Designing a minibinder against a bacterial pyrophosphohydrolase

A phenylalanine, its ring flanked by alanines and glutamates, marks a mostly helical site on our target, a bacterial guanosine-3',5'-bis(diphosphate) 3'-pyrophosphohydrolase. Every structure and binding outcome here comes from a computer prediction rather than a measurement.

Target: MDSILTDKVQLAWNMASAAHNGQFYTNNDGLELPYLNHIGAVVNEVYAVLMGNPEVYNAELALLCAILHDTVEDTALTLTDIETAFGTPVADGVAALTKDSTIADKQEKMAHSITRILGQPREVAMVKMADRIVNLQPPPKHWPIEKVQSYRGEAAFLYEALRNLCPTLAERLYKKIENYSLYC

Starting binder: EDLLEAFEEFLASMDPKELEEKFDELAREIRSPKNTSPKLQAEADLVVKKFLNYMVDNPDDPFSPFRKKDDQ

Predicted complex (target, then binder):
Amino acid sequence: MDSILTDKVQLAWNMASAAHNGQFYTNNDGLELPYLNHIGAVVNEVYAVLMGNPEVYNAELALLCAILHDTVEDTALTLTDIETAFGTPVADGVAALTKDSTIADKQEKMAHSITRILGQPREVAMVKMADRIVNLQPPPKHWPIEKVQSYRGEAAFLYEALRNLCPTLAERLYKKIENYSLYC
Amino acid sequence: EDLLEAFEEFLASMDPKELEEKFDELAREIRSPKNTSPKLQAEADLVVKKFLNYMVDNPDDPFSPFRKKDDQ
């Protein structure tokens, strides 16, 4: 990774860290964790693919979109902020990863997001698959069985829709979905 | 919007294999630099939604609606 990309990753990390400050989630072990831990898990999944496939993917686009993928959706950071800092391709990738809050229906909102991701460079689909891989942990214990099954079906849809854009992450996603069937 | 409702009704007549082929066609068109239009995006949203619904609504084997017929 060249020094210019390393500096961009540091800037993006600082921006995501500041934007997500004070946001938490509870992991499967009951630990309350800062949201940046989730971001780090997604970035790690993407980074592993980049290291295993040198010069195949646009590392800048993949890493910056992974770091920033929830900032517009969950914080006050804007697409203009991202475009100013990292340029149009990164801002467009984050935009595609951001669900449209004006769409009321959950499945319509997901479909709209996936259609936008399909229109972006494949590195944006890598981030979406990596995010789902990280989220395919054992489901919350309070979820009814129908919700667990629905979540598995949604993950299977993401696999079918995106699998040709990054075969390495697709294979990993597929295995996570198979394992998730243990909870169905 | 009314045109999109007619397109949605057209999609409702498709079996899973026809839907998969339509998805593949639209996905290729969306990824082509020459075909990024608002109409294409709206039609793709409908195809993707139907594709998603098939997989979410299959609690036994979410992959079965879209597998090749050699598994049937």
């Amino acid at each position: 990774m060249d020094s210019i990309l390393t500096d961009k990753v540091q800037l993006a990390w600082n921006m995501a860290s500041a934007a997500h400050n004070g946001q938490f989630y509870t992991n499967n072990d009951g630990l309350e964790l800062p949201y940046l831990n989730h971001i780090g898990a997604v970035v790690n999944e993407v980074y592993a693919v980049l290291m295993g496939n040198p010069e195949v993917y646009n590392a800048e686009l993949a890493l910056l979109c992974a770091i920033l993928h929830d900032t517009v959706e969950d914080t006050a950071l804007t697409l203009t902020d991202i475009e100013t800092a990292f340029g149009t391709p990164v801002a467009d990738g984050v935009a595609a990863l951001t669900k449209d809050s004006t769409i009321a229906d959950k499945q319509e909102k997901m479909a709209h997001s996936i259609t936008r991701i399909l229109g972006q460079p494949r590195e944006v689909a890598m981030v979406k698959m990596a995010d789902r891989i990280v989220n395919l942990q054992p489901p919350p214990k309070h979820w009814p069985i129908e919700k667990v099954q629905s979540y598995r079906g949604e993950a299977a849809f993401l696999y079918e829709a995106l699998r040709n854009l990054c075969p390495t992450l697709a294979e990993r996603l597929y295995k996570k979905i198979e394992n998730y069937s243990l909870y169905c | 919007e009314d045109l999109l409702e007619a397109f949605e009704e057209f999609l409702a007549s498709m079996d899973p294999k026809e839907l998969e082929e339509k998805f593949d066609e639209l996905a290729r068109e969306i990824r082509s630099p020459k075909n990024t239009s608002p109409k294409l995006q709206a039609e793709a949203d409908l195809v993707v939604k139907k594709f998603l619904n098939y997989m979410v609504d299959n609690p036994d084997d979410p992959f079965s609606p879209f597998r090749k017929k050699d598994d049937q």

The binder has 72 residues, so any residue numbered above 100 belongs to the target, including that phenylalanine, Phe157. The binder's third helix lies across the site, assisted by its second helix and a trailing loop. Each design mutates the reference, the best binder so far, which at first is the starting one.

Design 1. What do Asp45Thr and Val56Ile do in the third helix? Prediction: computed binding stays about level, so the reference stands. Threonine keeps the hydrogen bond to target Thr115 and reaches Ala111, but gives up aspartate's salt bridge with Arg116. The larger isoleucine adds Gly153. Gains and losses may cancel.

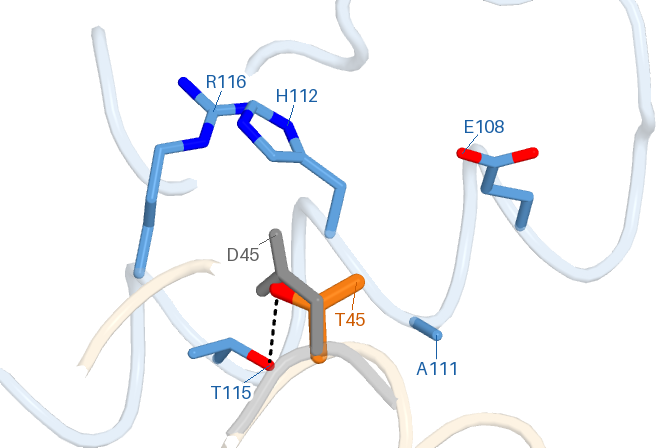
Asp45Thr near target Thr115 and Arg116, with the old side chain gray, the new one orange and target residues blue. In every panel, a dashed line is a polar contact in that particular model; the text goes by what most predictions agree on, which may be fewer bonds.

Design 2. What about Asp45Lys, with Pro59Gln in the loop? Prediction: computed binding goes down. Gln59 preserves proline's contacts, whereas Lys45 loses both the Thr115 hydrogen bond and the Arg116 salt bridge. A positive charge near that arginine is a plausible culprit, though the mutations are not separated.

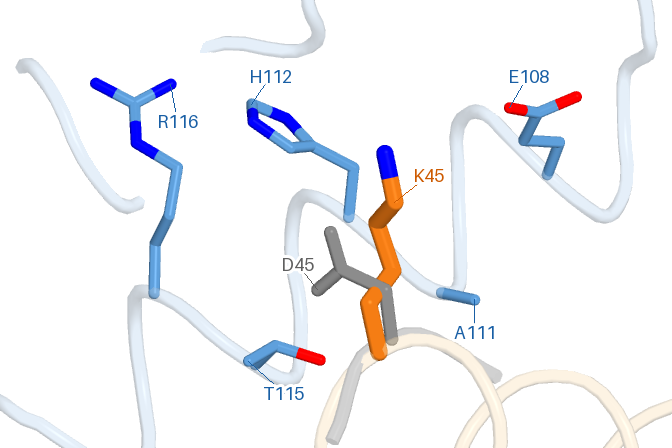
Asp45Lys beside target His112, Thr115 and Arg116.

Design 3. How does Lys49Thr fare, one helical turn along? Prediction: binding is much weaker. Both side chains touch target Glu108, so their direct contacts do not explain the drop. Lysine's long, positive side chain may better suit the acidic patch formed with Asp105.

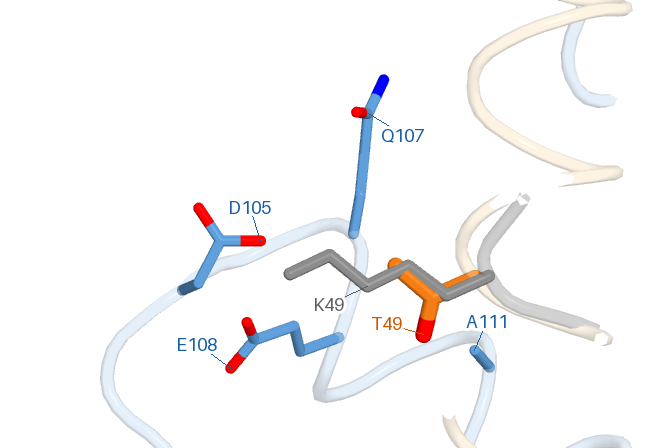
Lys49Thr near target Asp105 and Glu108.

Design 4. Suppose we combine Phe23Tyr, in the second helix, with Val56Tyr and Pro59Thr? Prediction: computed binding falls sharply, and the binder cannot be placed reliably. Phe23 lies against target Leu118 and Ala161, where a hydroxyl might be unwelcome, but added bulk at 56 or a looser loop could also be responsible.

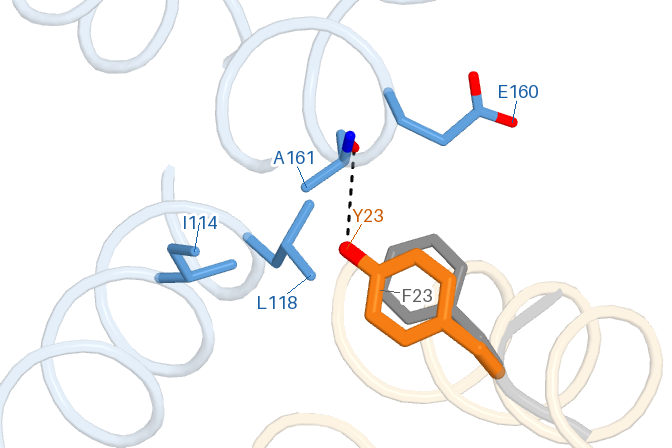
Phe23Tyr near target Leu118 and Ala161.

Design 5. What follows from Ala44Leu and Val48Leu in the third helix, plus Phe66Ala in the loop? Prediction: binding is stronger, and this becomes the reference. Leu44 rests on target Thr115, which alanine only grazes. Leu48 also reaches Thr115 while keeping Ala111, Ile114 and Phe157. Position 66 has no lasting contact either way. Fuller nonpolar packing probably helps, although the credit is shared.

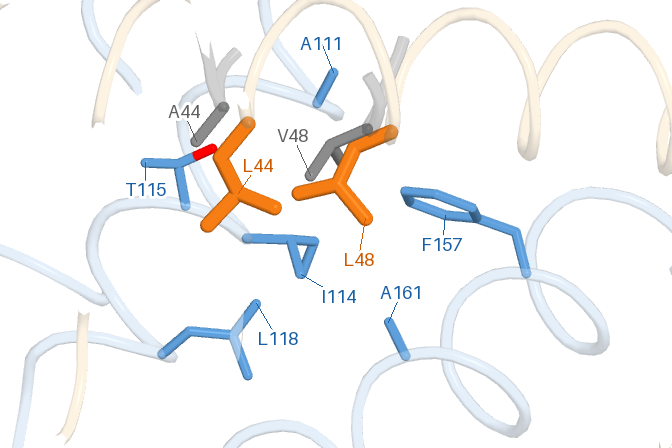
Val48Leu and Ala44Leu by target Ile114, Thr115 and Phe157.

Design 6. How do Leu44Arg, Leu52Ile and, in the tail, Asp70Ile compare? Prediction: computed binding drops steeply, leaving no dependable model of the complex. Leu52 nestles among target Gln107, Met110, Glu154 and Phe157, where isoleucine's earlier branch might fit poorly. Arg44 also puts charge where leucine covers Thr115. Neither can be singled out.

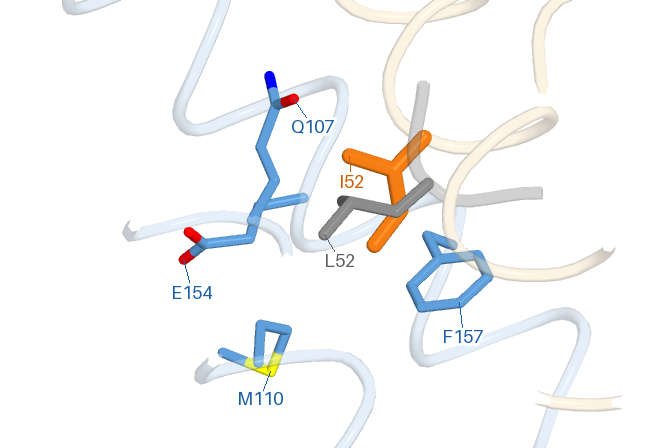
Leu52Ile among target Gln107, Met110, Glu154 and Phe157.

Design 7. What happens with Leu44Val and Leu48Tyr? Prediction: binding is far weaker. Valine only brushes target Thr115, while tyrosine leaves Ile114 and Thr115 for Gln107 and Met110. The binder shifts, and its Phe23 loses Leu118, suggesting that the ring does not fit leucine's space.

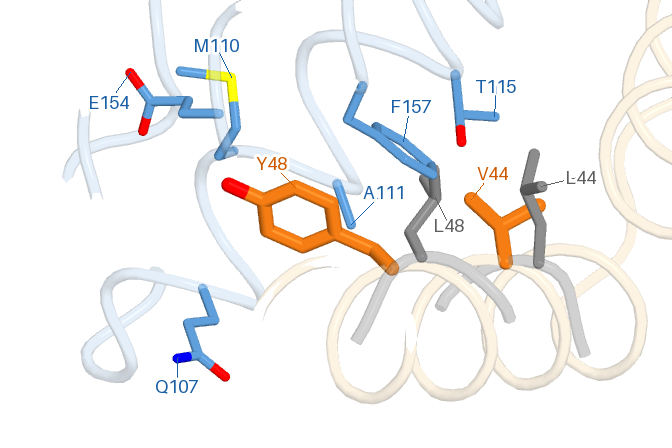
Leu48Tyr and Leu44Val near target Met110, Thr115 and Phe157, with the old binder overlaid on the new pose.

Design 8. And Leu48Phe, paired with Ser64Lys in the loop? Prediction: computed binding goes down a long way, and the binder's placement becomes uncertain. Ser64 has no steady target partner in the reference, so crowding by the ring at 48 is a reasonable but unproven explanation.

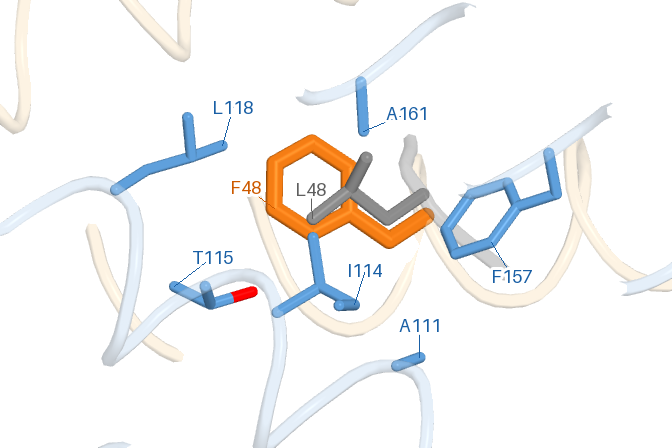
Leu48Phe by target Ala111, Ile114 and Phe157.

Design 9. What does Met55Ala do, late in the third helix? Prediction: computed binding goes up, giving a new reference. Methionine spans target Gly153, Ala156, Phe157 and Glu160; alanine keeps only Gly153. Elsewhere, binder Lys49 switches its salt bridge from Asp105 to Glu108. Lost contacts hardly explain a gain, but a small, helix-friendly residue may let the helices settle together.

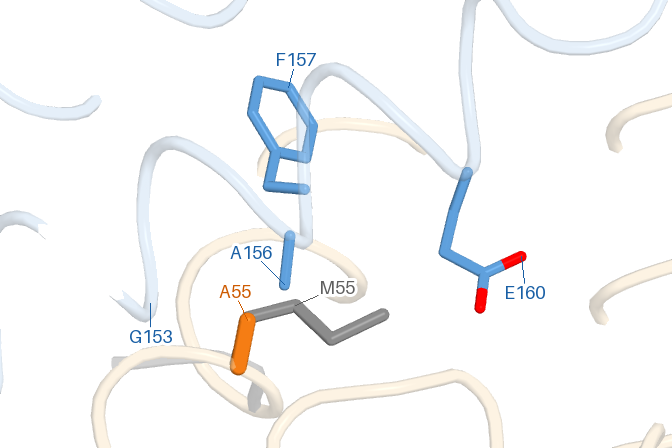
Met55Ala facing target Gly153 and Phe157.

Design 10. What if we remove charges with Asp45Asn and, in the loop, Asp60Asn and Arg67Trp? Prediction: binding is much weaker. Asn45 still hydrogen-bonds to target Thr115 but loses His112, and position 60 remains peripheral. Tryptophan lies against Glu160 and Ala161 without replacing arginine's salt bridge to Glu160. Binder Lys49 loses its bridge too, so lost polar pairings may contribute.

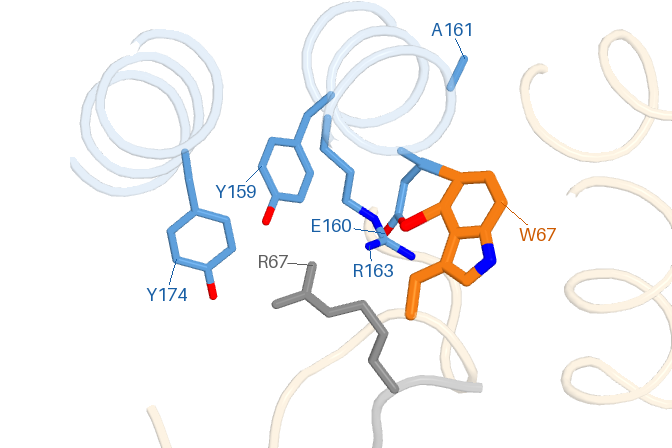
Arg67Trp near target Glu160, Ala161 and Arg163.

Design 11. What does Leu48Val do alone? Prediction: computed binding goes down. Valine retains target Ala111, Ile114 and Phe157 but falls short of Thr115. This isolated reversal suggests that leucine's extra reach contributes to the gain in design 5.

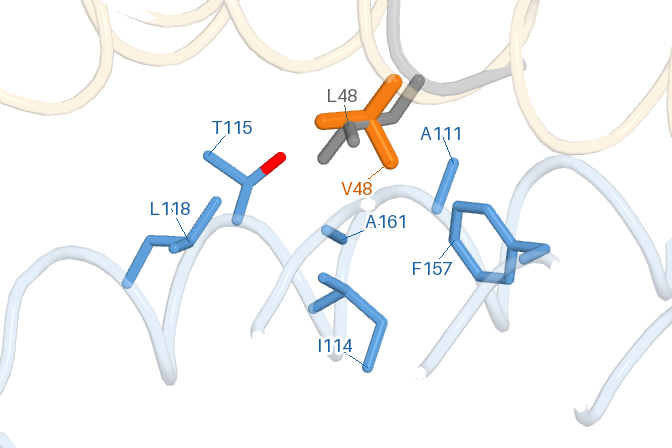
Leu48Val near target Ile114, Thr115 and Phe157.

Design 12. How do Gln41Lys, Leu48Met and Val56Ala fare along the third helix? Prediction: binding is weaker by a wide margin. Lys41 and Met48 keep their predecessors' target partners, and position 56 stays marginal, so these contacts explain little. Binder Asp45 does lose His112, perhaps reflecting a less snug fit.

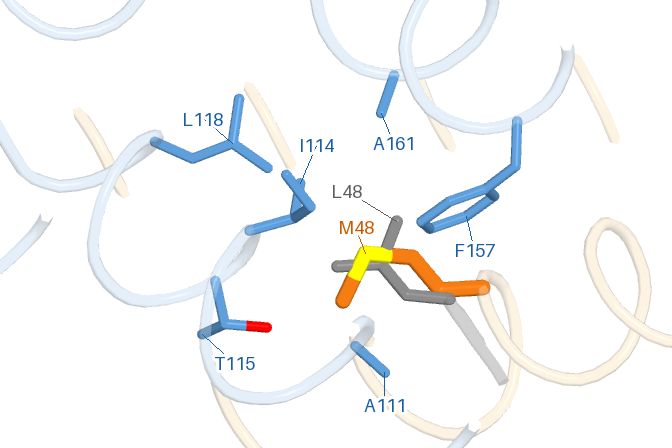
Leu48Met among target Ala111, Ile114, Thr115 and Phe157.

Design 13. What comes of Ser13Lys in the first helix? Prediction: computed binding is essentially unchanged, and the reference stays. Neither side chain engages the target, so the added charge presumably faces solvent.

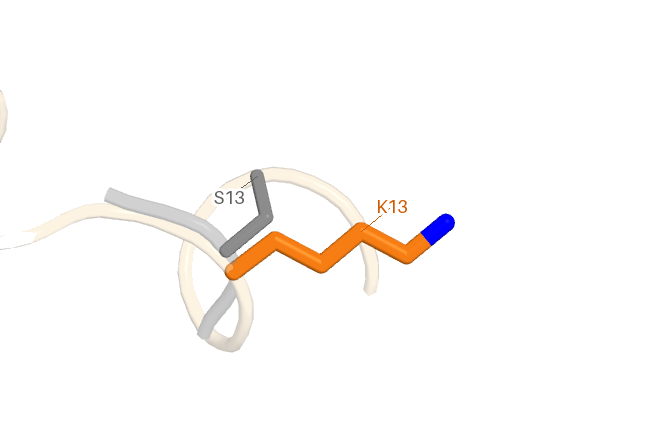
Ser13Lys, with no target residue close enough to draw.

Design 14. Where do Leu48Ala and Asp60Asn take us? Prediction: binding is weaker. Alanine keeps target Phe157 but abandons Ala111, Ile114 and Thr115, and the binder shifts. Asn60 merely skims the surface, making underfilled space at 48 the likelier cause.

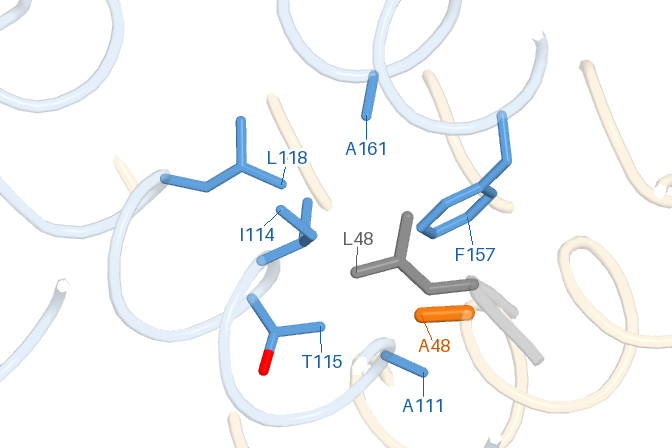
Leu48Ala near target Ala111, Ile114 and Phe157.

Design 15. Suppose Ile30Met, in the second helix, joins Gln41Asn and Lys49Glu? Prediction: computed binding goes down. Met30 adds target Thr115 to its neighbours, and Asn41 keeps that same contact. Glu49, however, replaces a salt bridge to Glu108 with like charges side by side. Repulsion would agree with design 3, though it is not isolated here.

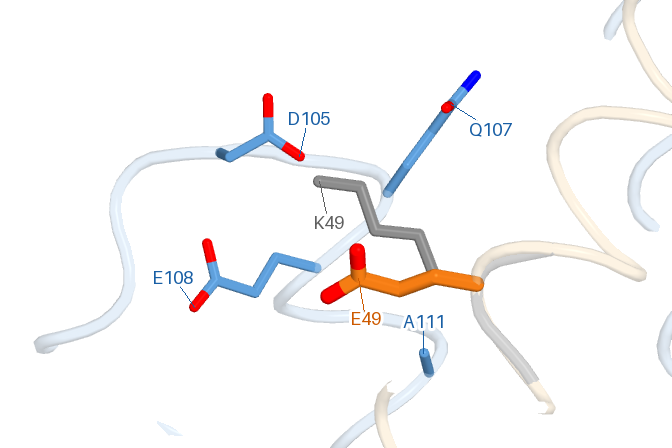
Lys49Glu near target Asp105 and Glu108.

Design 16. What about two aromatic rings, Leu48Phe and Leu52Tyr? Prediction: binding is far weaker. Phe48 adds target Leu118 and Ala161, and Tyr52 hydrogen-bonds to Glu154. Yet binder Phe23 loses Leu118, and Ile30 loses Gly119. The rings may gain their contacts by pushing the second helix aside.

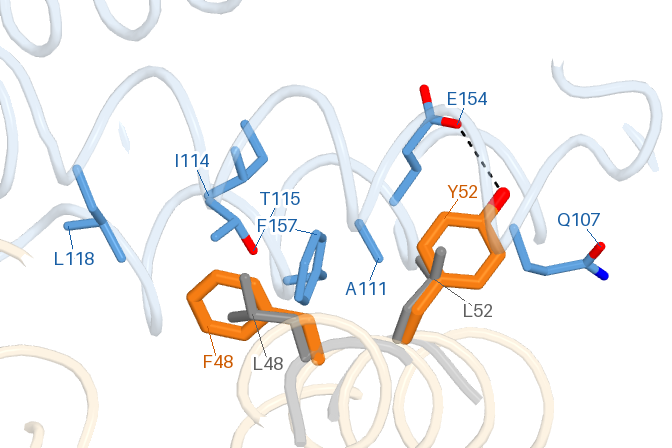
Leu48Phe and Leu52Tyr near target Leu118, Glu154 and Phe157.

Design 17. What does Asp45Thr do alongside Phe51Met? Prediction: computed binding goes up, and both mutations enter the reference. Thr45 gives up the His112 hydrogen bond but touches Ala111 and bonds to Thr115 through backbone and side chain. Flexible Met51 keeps Phe157 and adds Glu160, while binder Leu48 reaches Leu118 and Lys49 pairs with Asp105 again. Since Asp45Thr brings no net gain in design 1, the benefit may depend on Met51 or on intervening mutations.

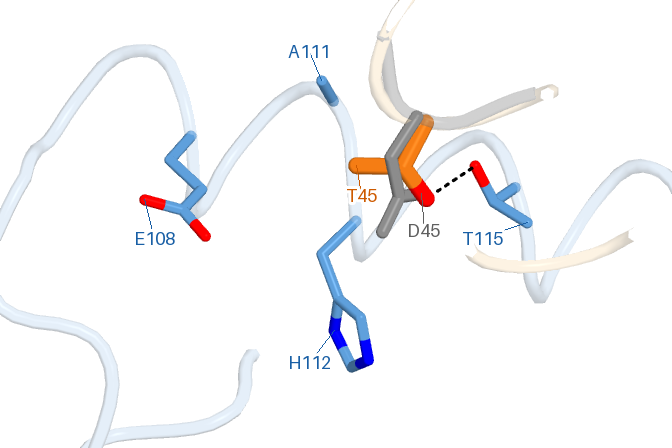
Asp45Thr beside target Ala111, His112 and Thr115.

Design 18. And Ser13Ala? Prediction: computed binding holds about steady, so the mutation is not kept. Like serine and lysine, alanine here makes no sustained contact with the target.

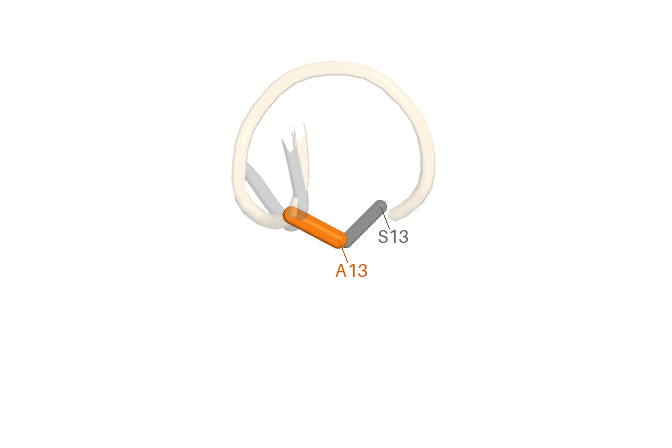
Ser13Ala, with no target residue within drawing range.

The best binder overall is design 17, carrying Ala44Leu, Asp45Thr, Val48Leu, Phe51Met, Met55Ala and Phe66Ala. Its predicted binding is far stronger than at the start, and its interface is modelled with confidence.

Final binder: EDLLEAFEEFLASMDPKELEEKFDELAREIRSPKNTSPKLQAELTLVLKKMLNYAVDNPDDPFSPARKKDDQ

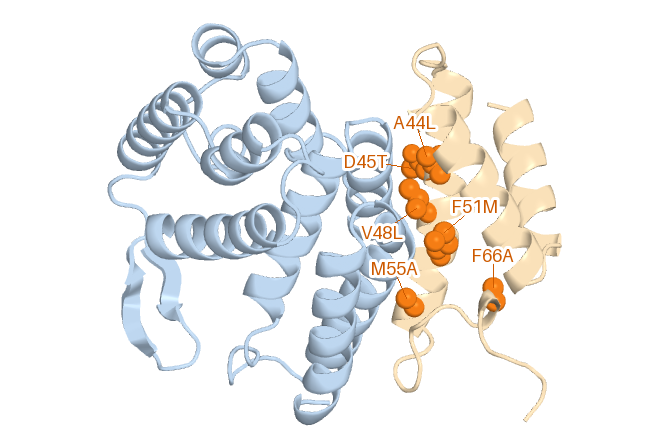
The final complex, with the target pale blue, the binder pale orange and side chains that differ from the start as orange spheres.

So what does this target want? The predictions favor a binder helix with medium-sized nonpolar side chains around target Phe157 and Thr115. The clearest preferences are for leucine at 48, a small alanine at 55 facing Gly153, and a positive lysine at 49 near Asp105 and Glu108. Leucines at 44 and 52, methionine at 51 and a hydrogen-bonding threonine at 45 belong to the favored combination, though none is tested alone.

Around that core, binder Phe23 and Ile30 cover target Leu118, Arg31 hydrogen-bonds to the nearby backbone, Phe63 rests against Tyr159 and Tyr174, and Arg67 pairs with Glu160. The predictions argue against shrinking 48, removing or reversing the charge at 49 and, less directly, placing rings at 48 or 52 or lysine at 45. Here, fit appears to matter more than sheer extent of contact.